The target is PRTRC system protein B from Betaproteobacteria. Its binding site combines a largely hydrophobic strand near the N-terminus, a helix bearing acidic side chains, a loop with an exposed arginine, and a nonpolar patch near the C-terminus.

Target sequence: MDGDLLLWWVPPAKRHIVFRAPELGAPERGEVVPHPGLVFAASSRVWKVWAVKGRSRPALQTPLFQSPYFNVWEGGDICRGNVQVPEGTATEKIDAWNAAFLGSFFTHPNSQGKLVRYRGGAYPFWRDMLDGKFKKFPERVLIDAKTTLGKLLGMGAQDDD

The starting design is a 63-residue minibinder: MEKLSPEEAKKYIKYGIAMSAEELKEKYGVENSTEEVVLIMAEDGKMYAVLRDEDGNYYKYEL

Computed backbone of the complex, before any changes:
């Protein structure tokens, strides 16, 4: 594991998101919707995201959930496409990293059916979100990533082995 | 330990993950932890804990 990794948390909030997925009712559709809490990891070679439940700052025992977003592979890897990411992983770059992801155009689920636990899968879910049917992100749709923040960082497992 | 200005502390508080005083002592030998611990995974290949004292001041501590 190379040593310039930046990891951070973004609390739940309503944020603007834009899709370019005609299945959602228009060639391009953007709305302010509720988002879950998110954990990001970034380095020169890594750009990953997971969801967390609740409004509290995550701790090492906090379970991680798969990202519910289009453009994200199972396992958390964010598809960069033609998005320009910030240079470097200094703490001052966190706002720019967030803007790069949250300001992306979301085009397709990278893993249909495994993205969220919702009747009909990812397209009906995000259509309902864009339609304003949820006042808070419905955390029940999140799929367990079967790990914790501590295990991801290699911190929680070192005394157990 | 490096005392942080309020502006410096805001980024760690805004985006950091949590680690309890017990975990810091047990895993890293950090003594005299504050009531609130905020951790950001490293910007230079090092990990830091940001500790809050009883007066509300923040200090950065390299793990």
């Amino acid at each position: 594991m190379d040593g310039d990794l930046l990891l951070w948390w973004v609390p739940p909030a309503k944020r603007h998101i834009v899709f370019r997925a005609p299945e959602l009712g228009a060639p391009e559709r953007g709305e302010v919707v509720p988002h879950p809490g998110l954990v990001f990891a970034a380095s020169s070679r890594v750009w990953k995201v997971w969801a967390v439940k609740g409004r509290s700052r995550p701790a090492l025992q906090t379970p991680l959930f798969q990202s519910p977003y289009f453009n994200v592979w199972e396992g958390g890897d964010i598809c960069r496409g033609n998005v320009q990411v910030p240079e470097g992983t200094a703490t001052e770059k966190i706002d720019a990293w967030n803007a790069a992801f949250l300001g992306s155009f979301f085009t397709h689920p990278n893993s249909q059916g495994k993205l969220v636990r919702y009747r009909g899968g990812a397209y009906p879910f995000w259509r309902d979100m864009l339609d304003g049917k949820f006042k808070k992100f419905p955390e029940r749709v999140l799929i367990d990533a079967k790990t914790t923040l501590g295990k991801l960082l290699g911190m929680g497992a070192q005394d157990d082995d | 330990m490096e005392k942080l200005s309020p502006e410096e502390a805001k980024k760690y508080i805004k985006y950091g993950i949590a680690m309890s005083a017990e975990e810091l002592k047990e895993k890293y030998g950090v003594e005299n932890s504050t009531e609130e611990v905020v951790l950001i995974m490293a910007e230079d290949g090092k990990m830091y804990a940001v500790l809050r004292d009883e007066d509300g001041n923040y200090y950065k501590y390299e793990l």

All structures here are computer models, and each effect on binding is predicted from them rather than measured. Each mutant is made from the best design so far, called the working design, and compared with it. Only swaps that bring a predicted gain carry forward.

## Mutant 1: I17V and K27N

Binder loop residue Ile17 rests against target Leu7, Pro58 and Leu149, while Lys27, in the binder's second helix, grazes target Met155 and Gly156. The pair is predicted to be harmless but no improvement. Val17 gives up target Leu7 and keeps the other contacts, and Asn27 stays peripheral, so a smaller hydrophobic residue seems sufficient at position 17.

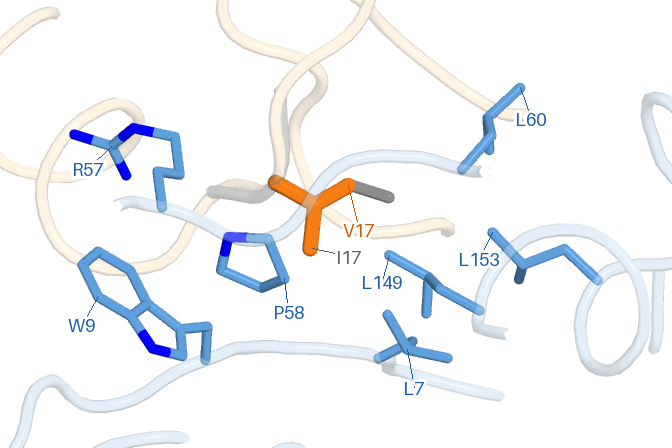
I17V near target Leu7, Pro58 and Leu149, with the old side chain gray, the new one orange and target residues blue. Here and below, any dashes link polar atoms that lie close in one sampled model; a bond that most other predictions lack is treated as absent in the text.

## Mutant 2: G16Y and A42I

The backbone of binder loop residue Gly16 hydrogen-bonds to target Arg57, and Ala42, in the binder's first strand, brushes target Asp4 and Leu5. The result is a large predicted loss, and the binder can no longer be placed reliably. Tyrosine may crowd a loop that needs glycine, though either swap could be responsible.

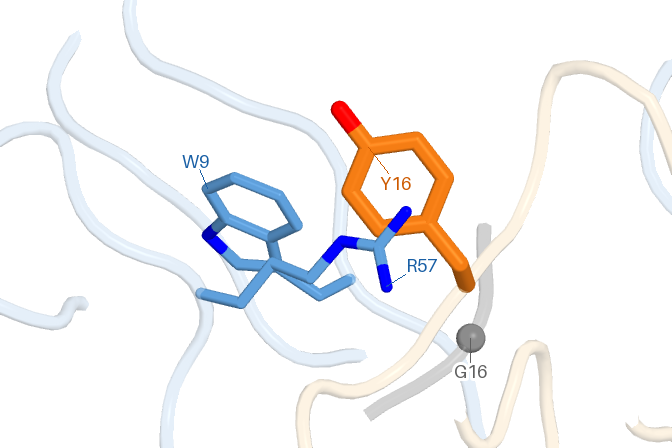
G16Y beside target Trp9 and Arg57.

## Mutant 3: A18D

Binder loop residue Ala18 lies against target Arg57 and Ala59 and shares a backbone hydrogen bond with target Pro58. Aspartate here is predicted to be harmful. Those contacts survive, although binder Ile17 loses target Leu7. The cause is unclear, but the new charge finds no salt bridge with the nearby arginine.

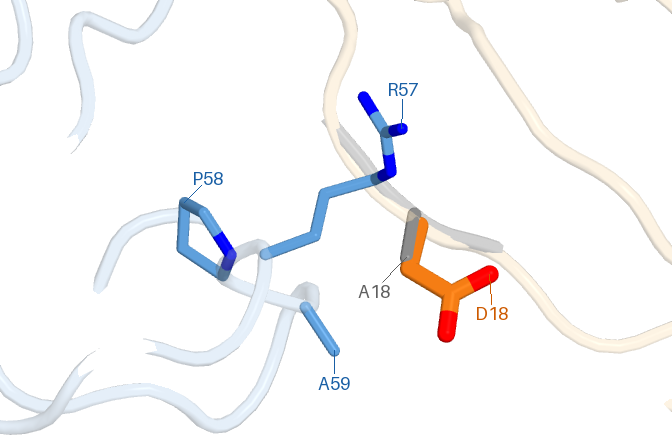
A18D with target Arg57, Pro58 and Ala59.

## Mutant 4: I17E and M41L

Binder Ile17 sits among target Leu7, Pro58 and Leu149, and first-strand Met41 meets target Leu5 and Leu7. Together the swaps give a large predicted loss, with no trustworthy binding geometry. Putting a carboxylate among nonpolar residues is the likelier problem, but neither swap is tested alone.

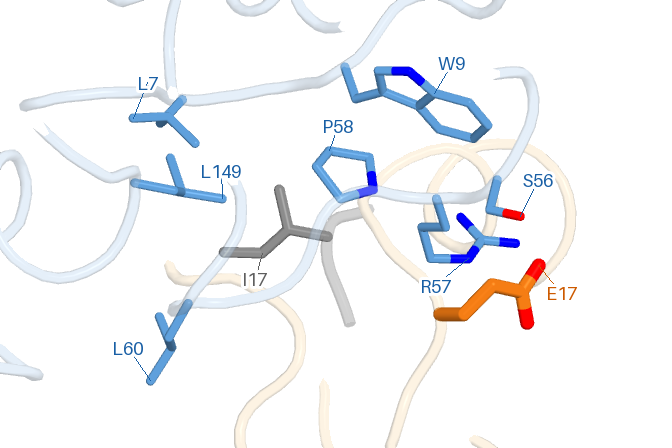
I17E overlaid on the earlier design's pose, near target Leu7, Pro58 and Leu149.

## Mutant 5: K11L and D44N

Lys11, in the binder's first helix, only skims target Thr91 and Glu92, as loop residue Asp44 does target Gly3. This mutant is a predicted gain and becomes the working design.

Leu11 now settles against target Thr91 and Glu92, while Asn44 remains marginal. Binder Glu43 is no longer close to the like-charged target Glu92, and binder Met19 loses target Met155. Better packing and less repulsion may both contribute.

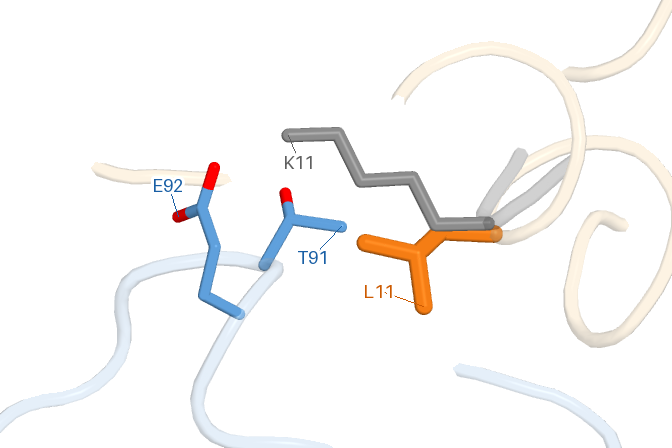
K11L next to target Thr91 and Glu92.

## Mutant 6: Y15D and L39Q

The binder's first-helix Tyr15 nestles among target Trp8, Val10, Ile94 and Asp95, hydrogen-bonding to Asp95 and, backbone to backbone, to target Trp9. First-strand Leu39 has no consistent target contact. These swaps are predicted to be very harmful, and the modelled complex becomes unreliable. Aspartate probably sacrifices the ring's packing while bringing negative charge toward target Asp95, though glutamine could also disturb the binder's fold.

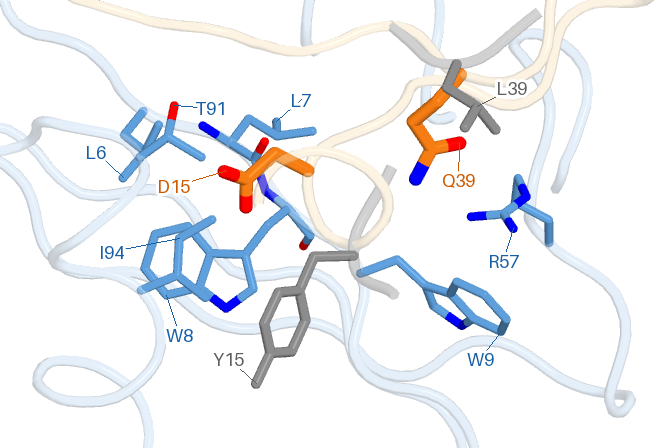
Y15D and L39Q overlaid on the earlier design's pose, with target Trp8, Trp9, Arg57 and Ile94.

## Mutant 7: Y12R and Y28F

The binder's first-helix Tyr12 lightly contacts target Arg57 and Thr91, and second-helix Tyr28 leans on target Met155. The pair is predicted to be helpful, and both swaps join the working design.

Phe28 keeps that methionine contact, and Arg12 only grazes target Thr91. Binder Met47 gains target Leu153, while binder Ala18 loses target Ala59. These small shifts do not clearly explain the gain.

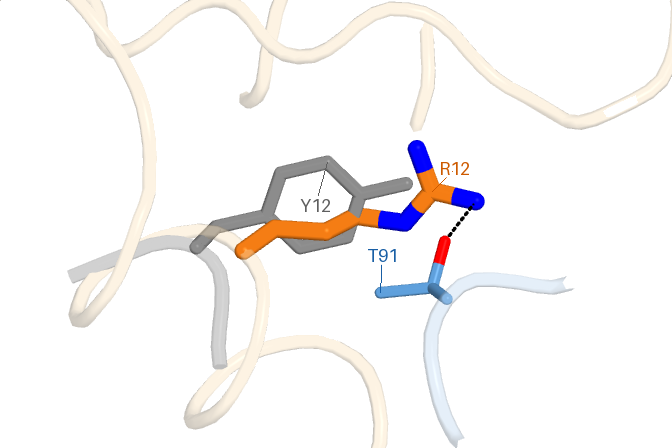
Y12R near target Thr91.

## Mutant 8: M47W

Met47, in the binder's second strand, contacts target Leu153 and Met155. Tryptophan is predicted to be neutral, so methionine stays. The larger ring also reaches target Met1 and Leu7, but binder Ile17 loses target Pro58, which may offset the added packing.

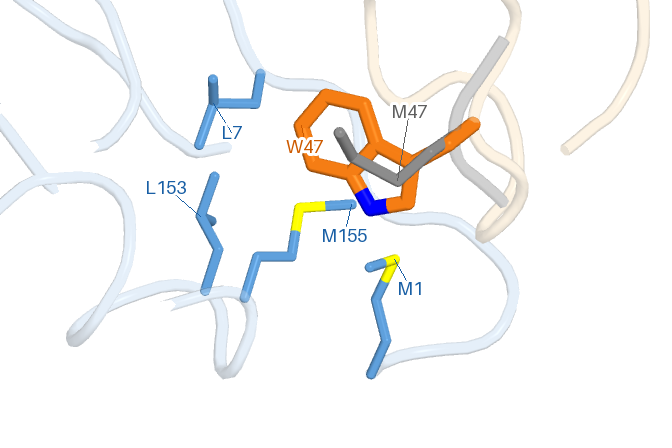
M47W among target Met1, Leu7, Leu153 and Met155.

## Mutant 9: E23F and F28V

In the binder's second helix, Glu23 brushes target Leu60 and Gln61, and Phe28 rests on target Met155. A predicted loss follows. Phe23 takes up the methionine contact, while Val28 has no lasting partner on the target. Valine is probably too short, and a ring supplied from another position seems not to compensate.

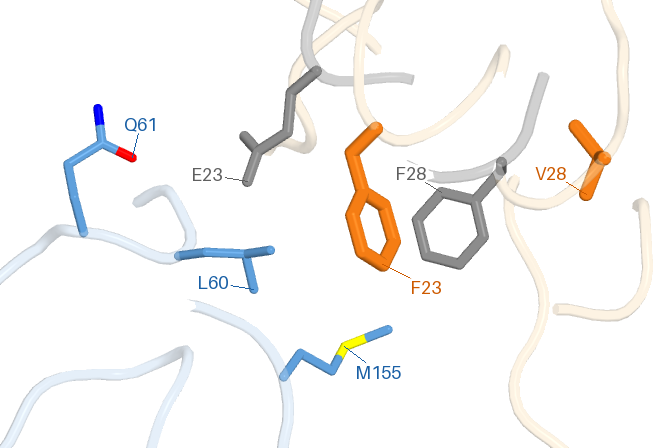
E23F and F28V with target Leu60, Gln61 and Met155.

## Mutant 10: N44Y

Binder loop residue Asn44 sits at the fringe of target Gly3 and Asp4. The swap is predicted to be harmful. Yet Tyr44 packs against target Asp4, and both it and binder Glu43 gain backbone hydrogen bonds to target Leu5. The contacts do not explain the loss, a reminder that more contact need not mean a better design.

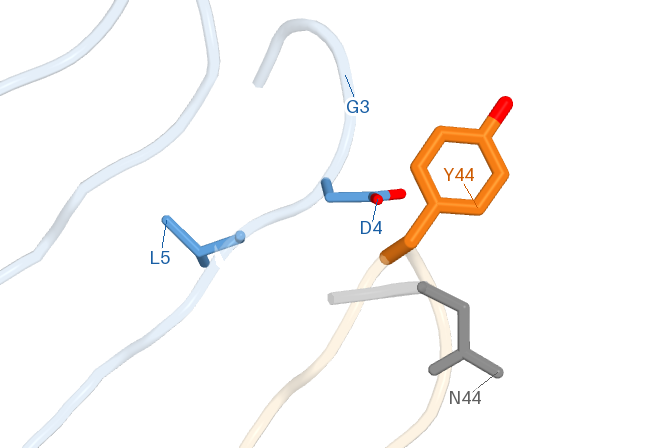
N44Y beside target Gly3, Asp4 and Leu5.

## Mutant 11: E43I

Glu43, in the binder's first strand, lies against target Ala90. Isoleucine brings a predicted loss. It contacts target Leu6 instead, while binder Glu8 hydrogen-bonds to target Thr91 and approaches target Glu92. That pairing of like charges may carry a cost, or position 43 may simply suit a polar residue.

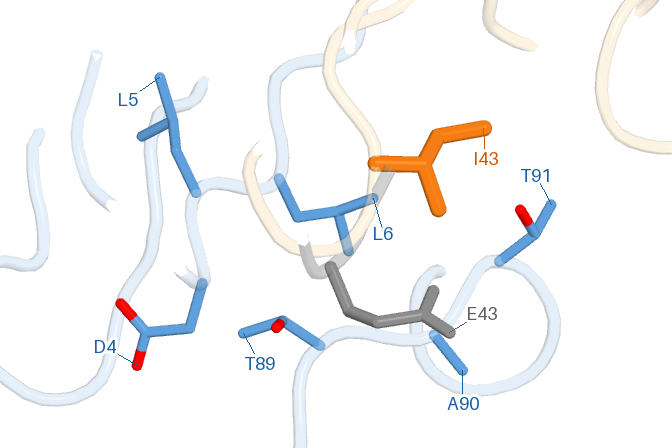
E43I near target Leu6, Ala90 and Thr91.

## Mutant 12: L11H and N44L

Binder Leu11 packs against target Thr91 and Glu92, and binder Asn44 skims target Gly3 and Asp4. Here the predicted loss is large. His11 makes only glancing contact with target Thr91 and Asp95, Leu44 finds no stable partner, and binder Met47 loses target Leu153. Looser packing on the target helix is a plausible cause, but the N44Y result suggests that replacing the asparagine may also matter.

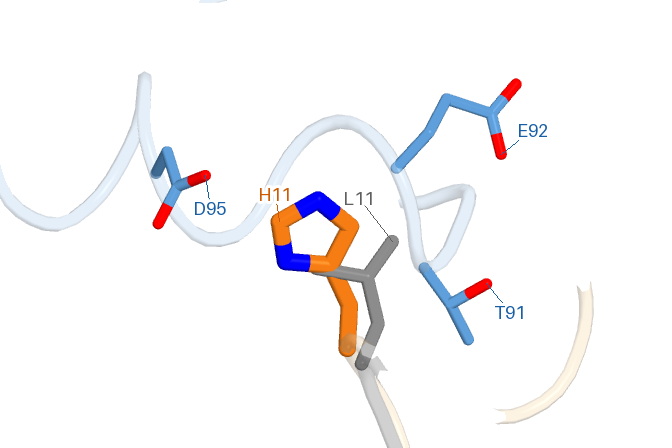
L11H with target Thr91, Glu92 and Asp95.

## Mutant 13: Y15F and A18I

Binder Tyr15 fills the site formed by target Trp8, Val10, Ile94 and Asp95, while binder Ala18 touches target Arg57 and bonds to the backbone of target Pro58. The combination is predicted to be very harmful, leaving no dependable model of the complex. Either the missing hydroxyl or a branched side chain crowding the loop could account for it.

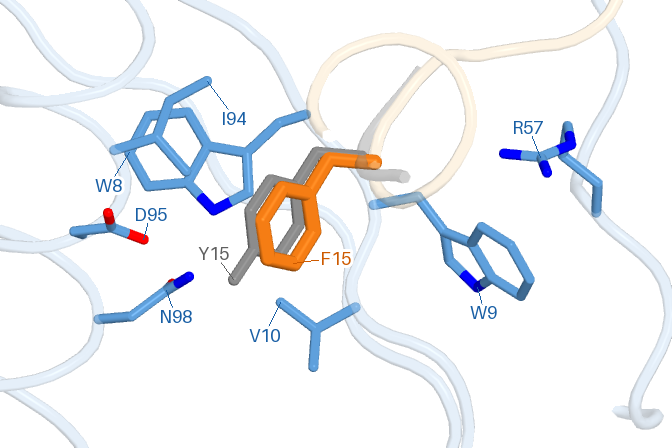
Y15F among target Trp8, Val10, Ile94 and Asp95.

## Mutant 14: M19E

Binder loop residue Met19 rests against target Leu60. Glutamate produces a large predicted loss. It leaves the leucine and only just reaches target Ala59, which suggests that this spot needs a nonpolar side chain.

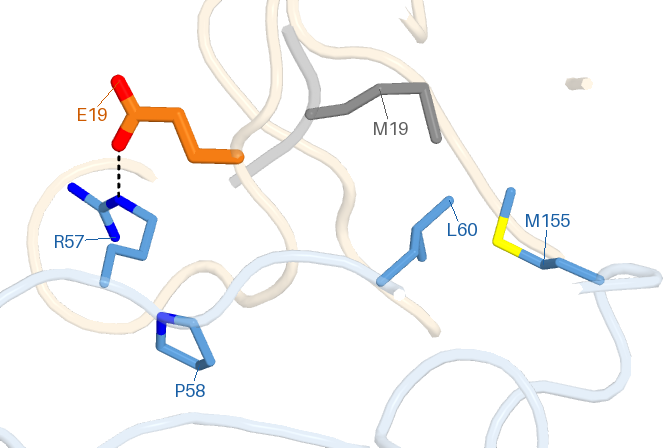
M19E near target Pro58, Leu60 and Met155.

## Mutant 15: Y15F

This swap removes only the hydroxyl of binder Tyr15, which packs in the site around target Trp8 and hydrogen-bonds to target Asp95. It is predicted to be harmless, without benefit, and tyrosine stays.

Phe15 loses that bond but retains the ring's packing and the backbone bond to target Trp9, so the ring appears to be what counts. This points to A18I, alone or in combination, as the trouble in mutant 13.

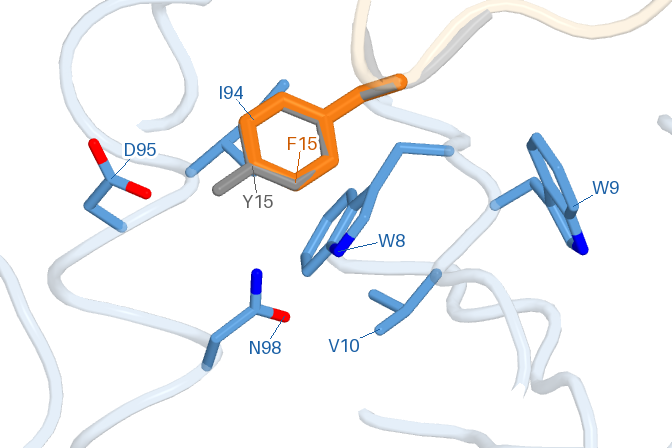
Y15F with target Trp8, Trp9, Val10, Ile94 and Asp95.

## Mutant 16: A42V

The binder's first-strand Ala42 is in slight contact with target Leu5 and Leu6. Valine gives a predicted gain and enters the working design.

Val42 packs against target Leu7 and Leu153 and forms a backbone hydrogen bond with Leu7. Elsewhere, binder Arg12 gains a salt bridge to target Glu92, although binder Glu8 also nears that acid, and binder Ile17 and Met47 lose some packing. Valine favors strands and probably helps the two backbones pair. The similar isoleucine appears only alongside G16Y, so its own effect is unknown.

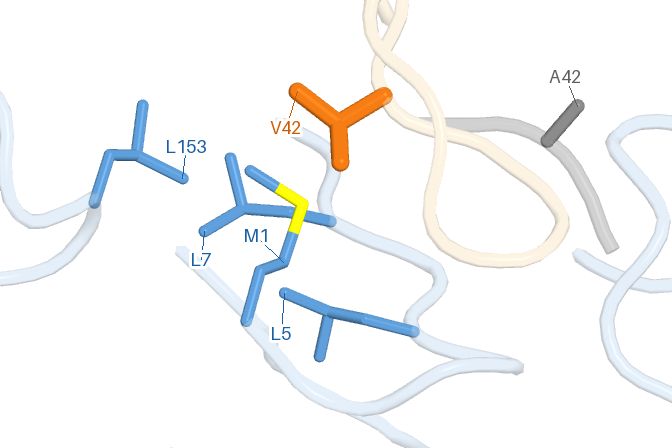
A42V with the old binder overlaid on the new pose, near target Leu5, Leu7 and Leu153.

## The resulting design

The best design carries K11L, Y12R, Y28F, A42V and D44N. It shows a large predicted gain over the start, and its interface is modelled with confidence.

Final sequence: MEKLSPEEAKLRIKYGIAMSAEELKEKFGVENSTEEVVLIMVENGKMYAVLRDEDGNYYKYEL

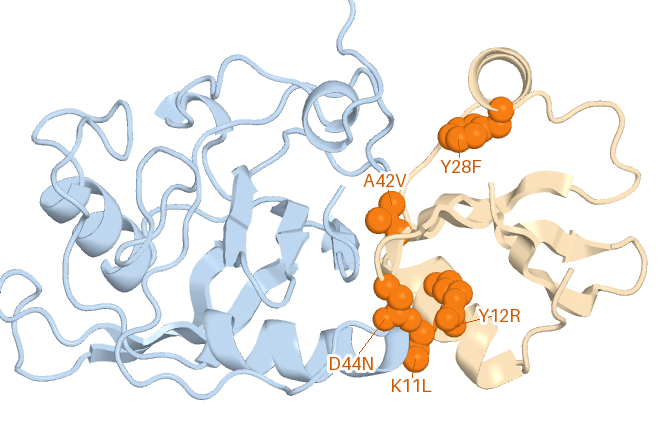
The whole final complex, with the target pale blue, the binder pale orange and side chains that differ from the start as orange spheres.

## What this target wants

The predictions favor an aromatic ring at binder position 15, seated among target Trp8, Val10 and Ile94, with the hydroxyl optional. In the following loop they favor small residues at 16 and 18, whose backbones bond to target Arg57 and Pro58, and hydrophobic ones at 17 and 19, facing target Leu149 and Leu60.

Along the target's N-terminal stretch, the preferred binder has valine at 42 and polar residues at 43 and 44, with backbone bonds to target Leu5 and Leu7. Target Met155 is best covered by an aromatic residue at binder position 28 and a large nonpolar one at 47. Binder Leu11 and Arg12 appear to suit target Thr91 and Glu92, though neither is tested alone.

The predictions argue against acidic residues at binder positions 18 and 19, and against bulky hydrophobic replacements at 43 and 44. With less certainty, since the evidence comes from paired swaps, they also disfavor acids at 15 and 17, bulk at 16 and 18, and a short side chain at 28.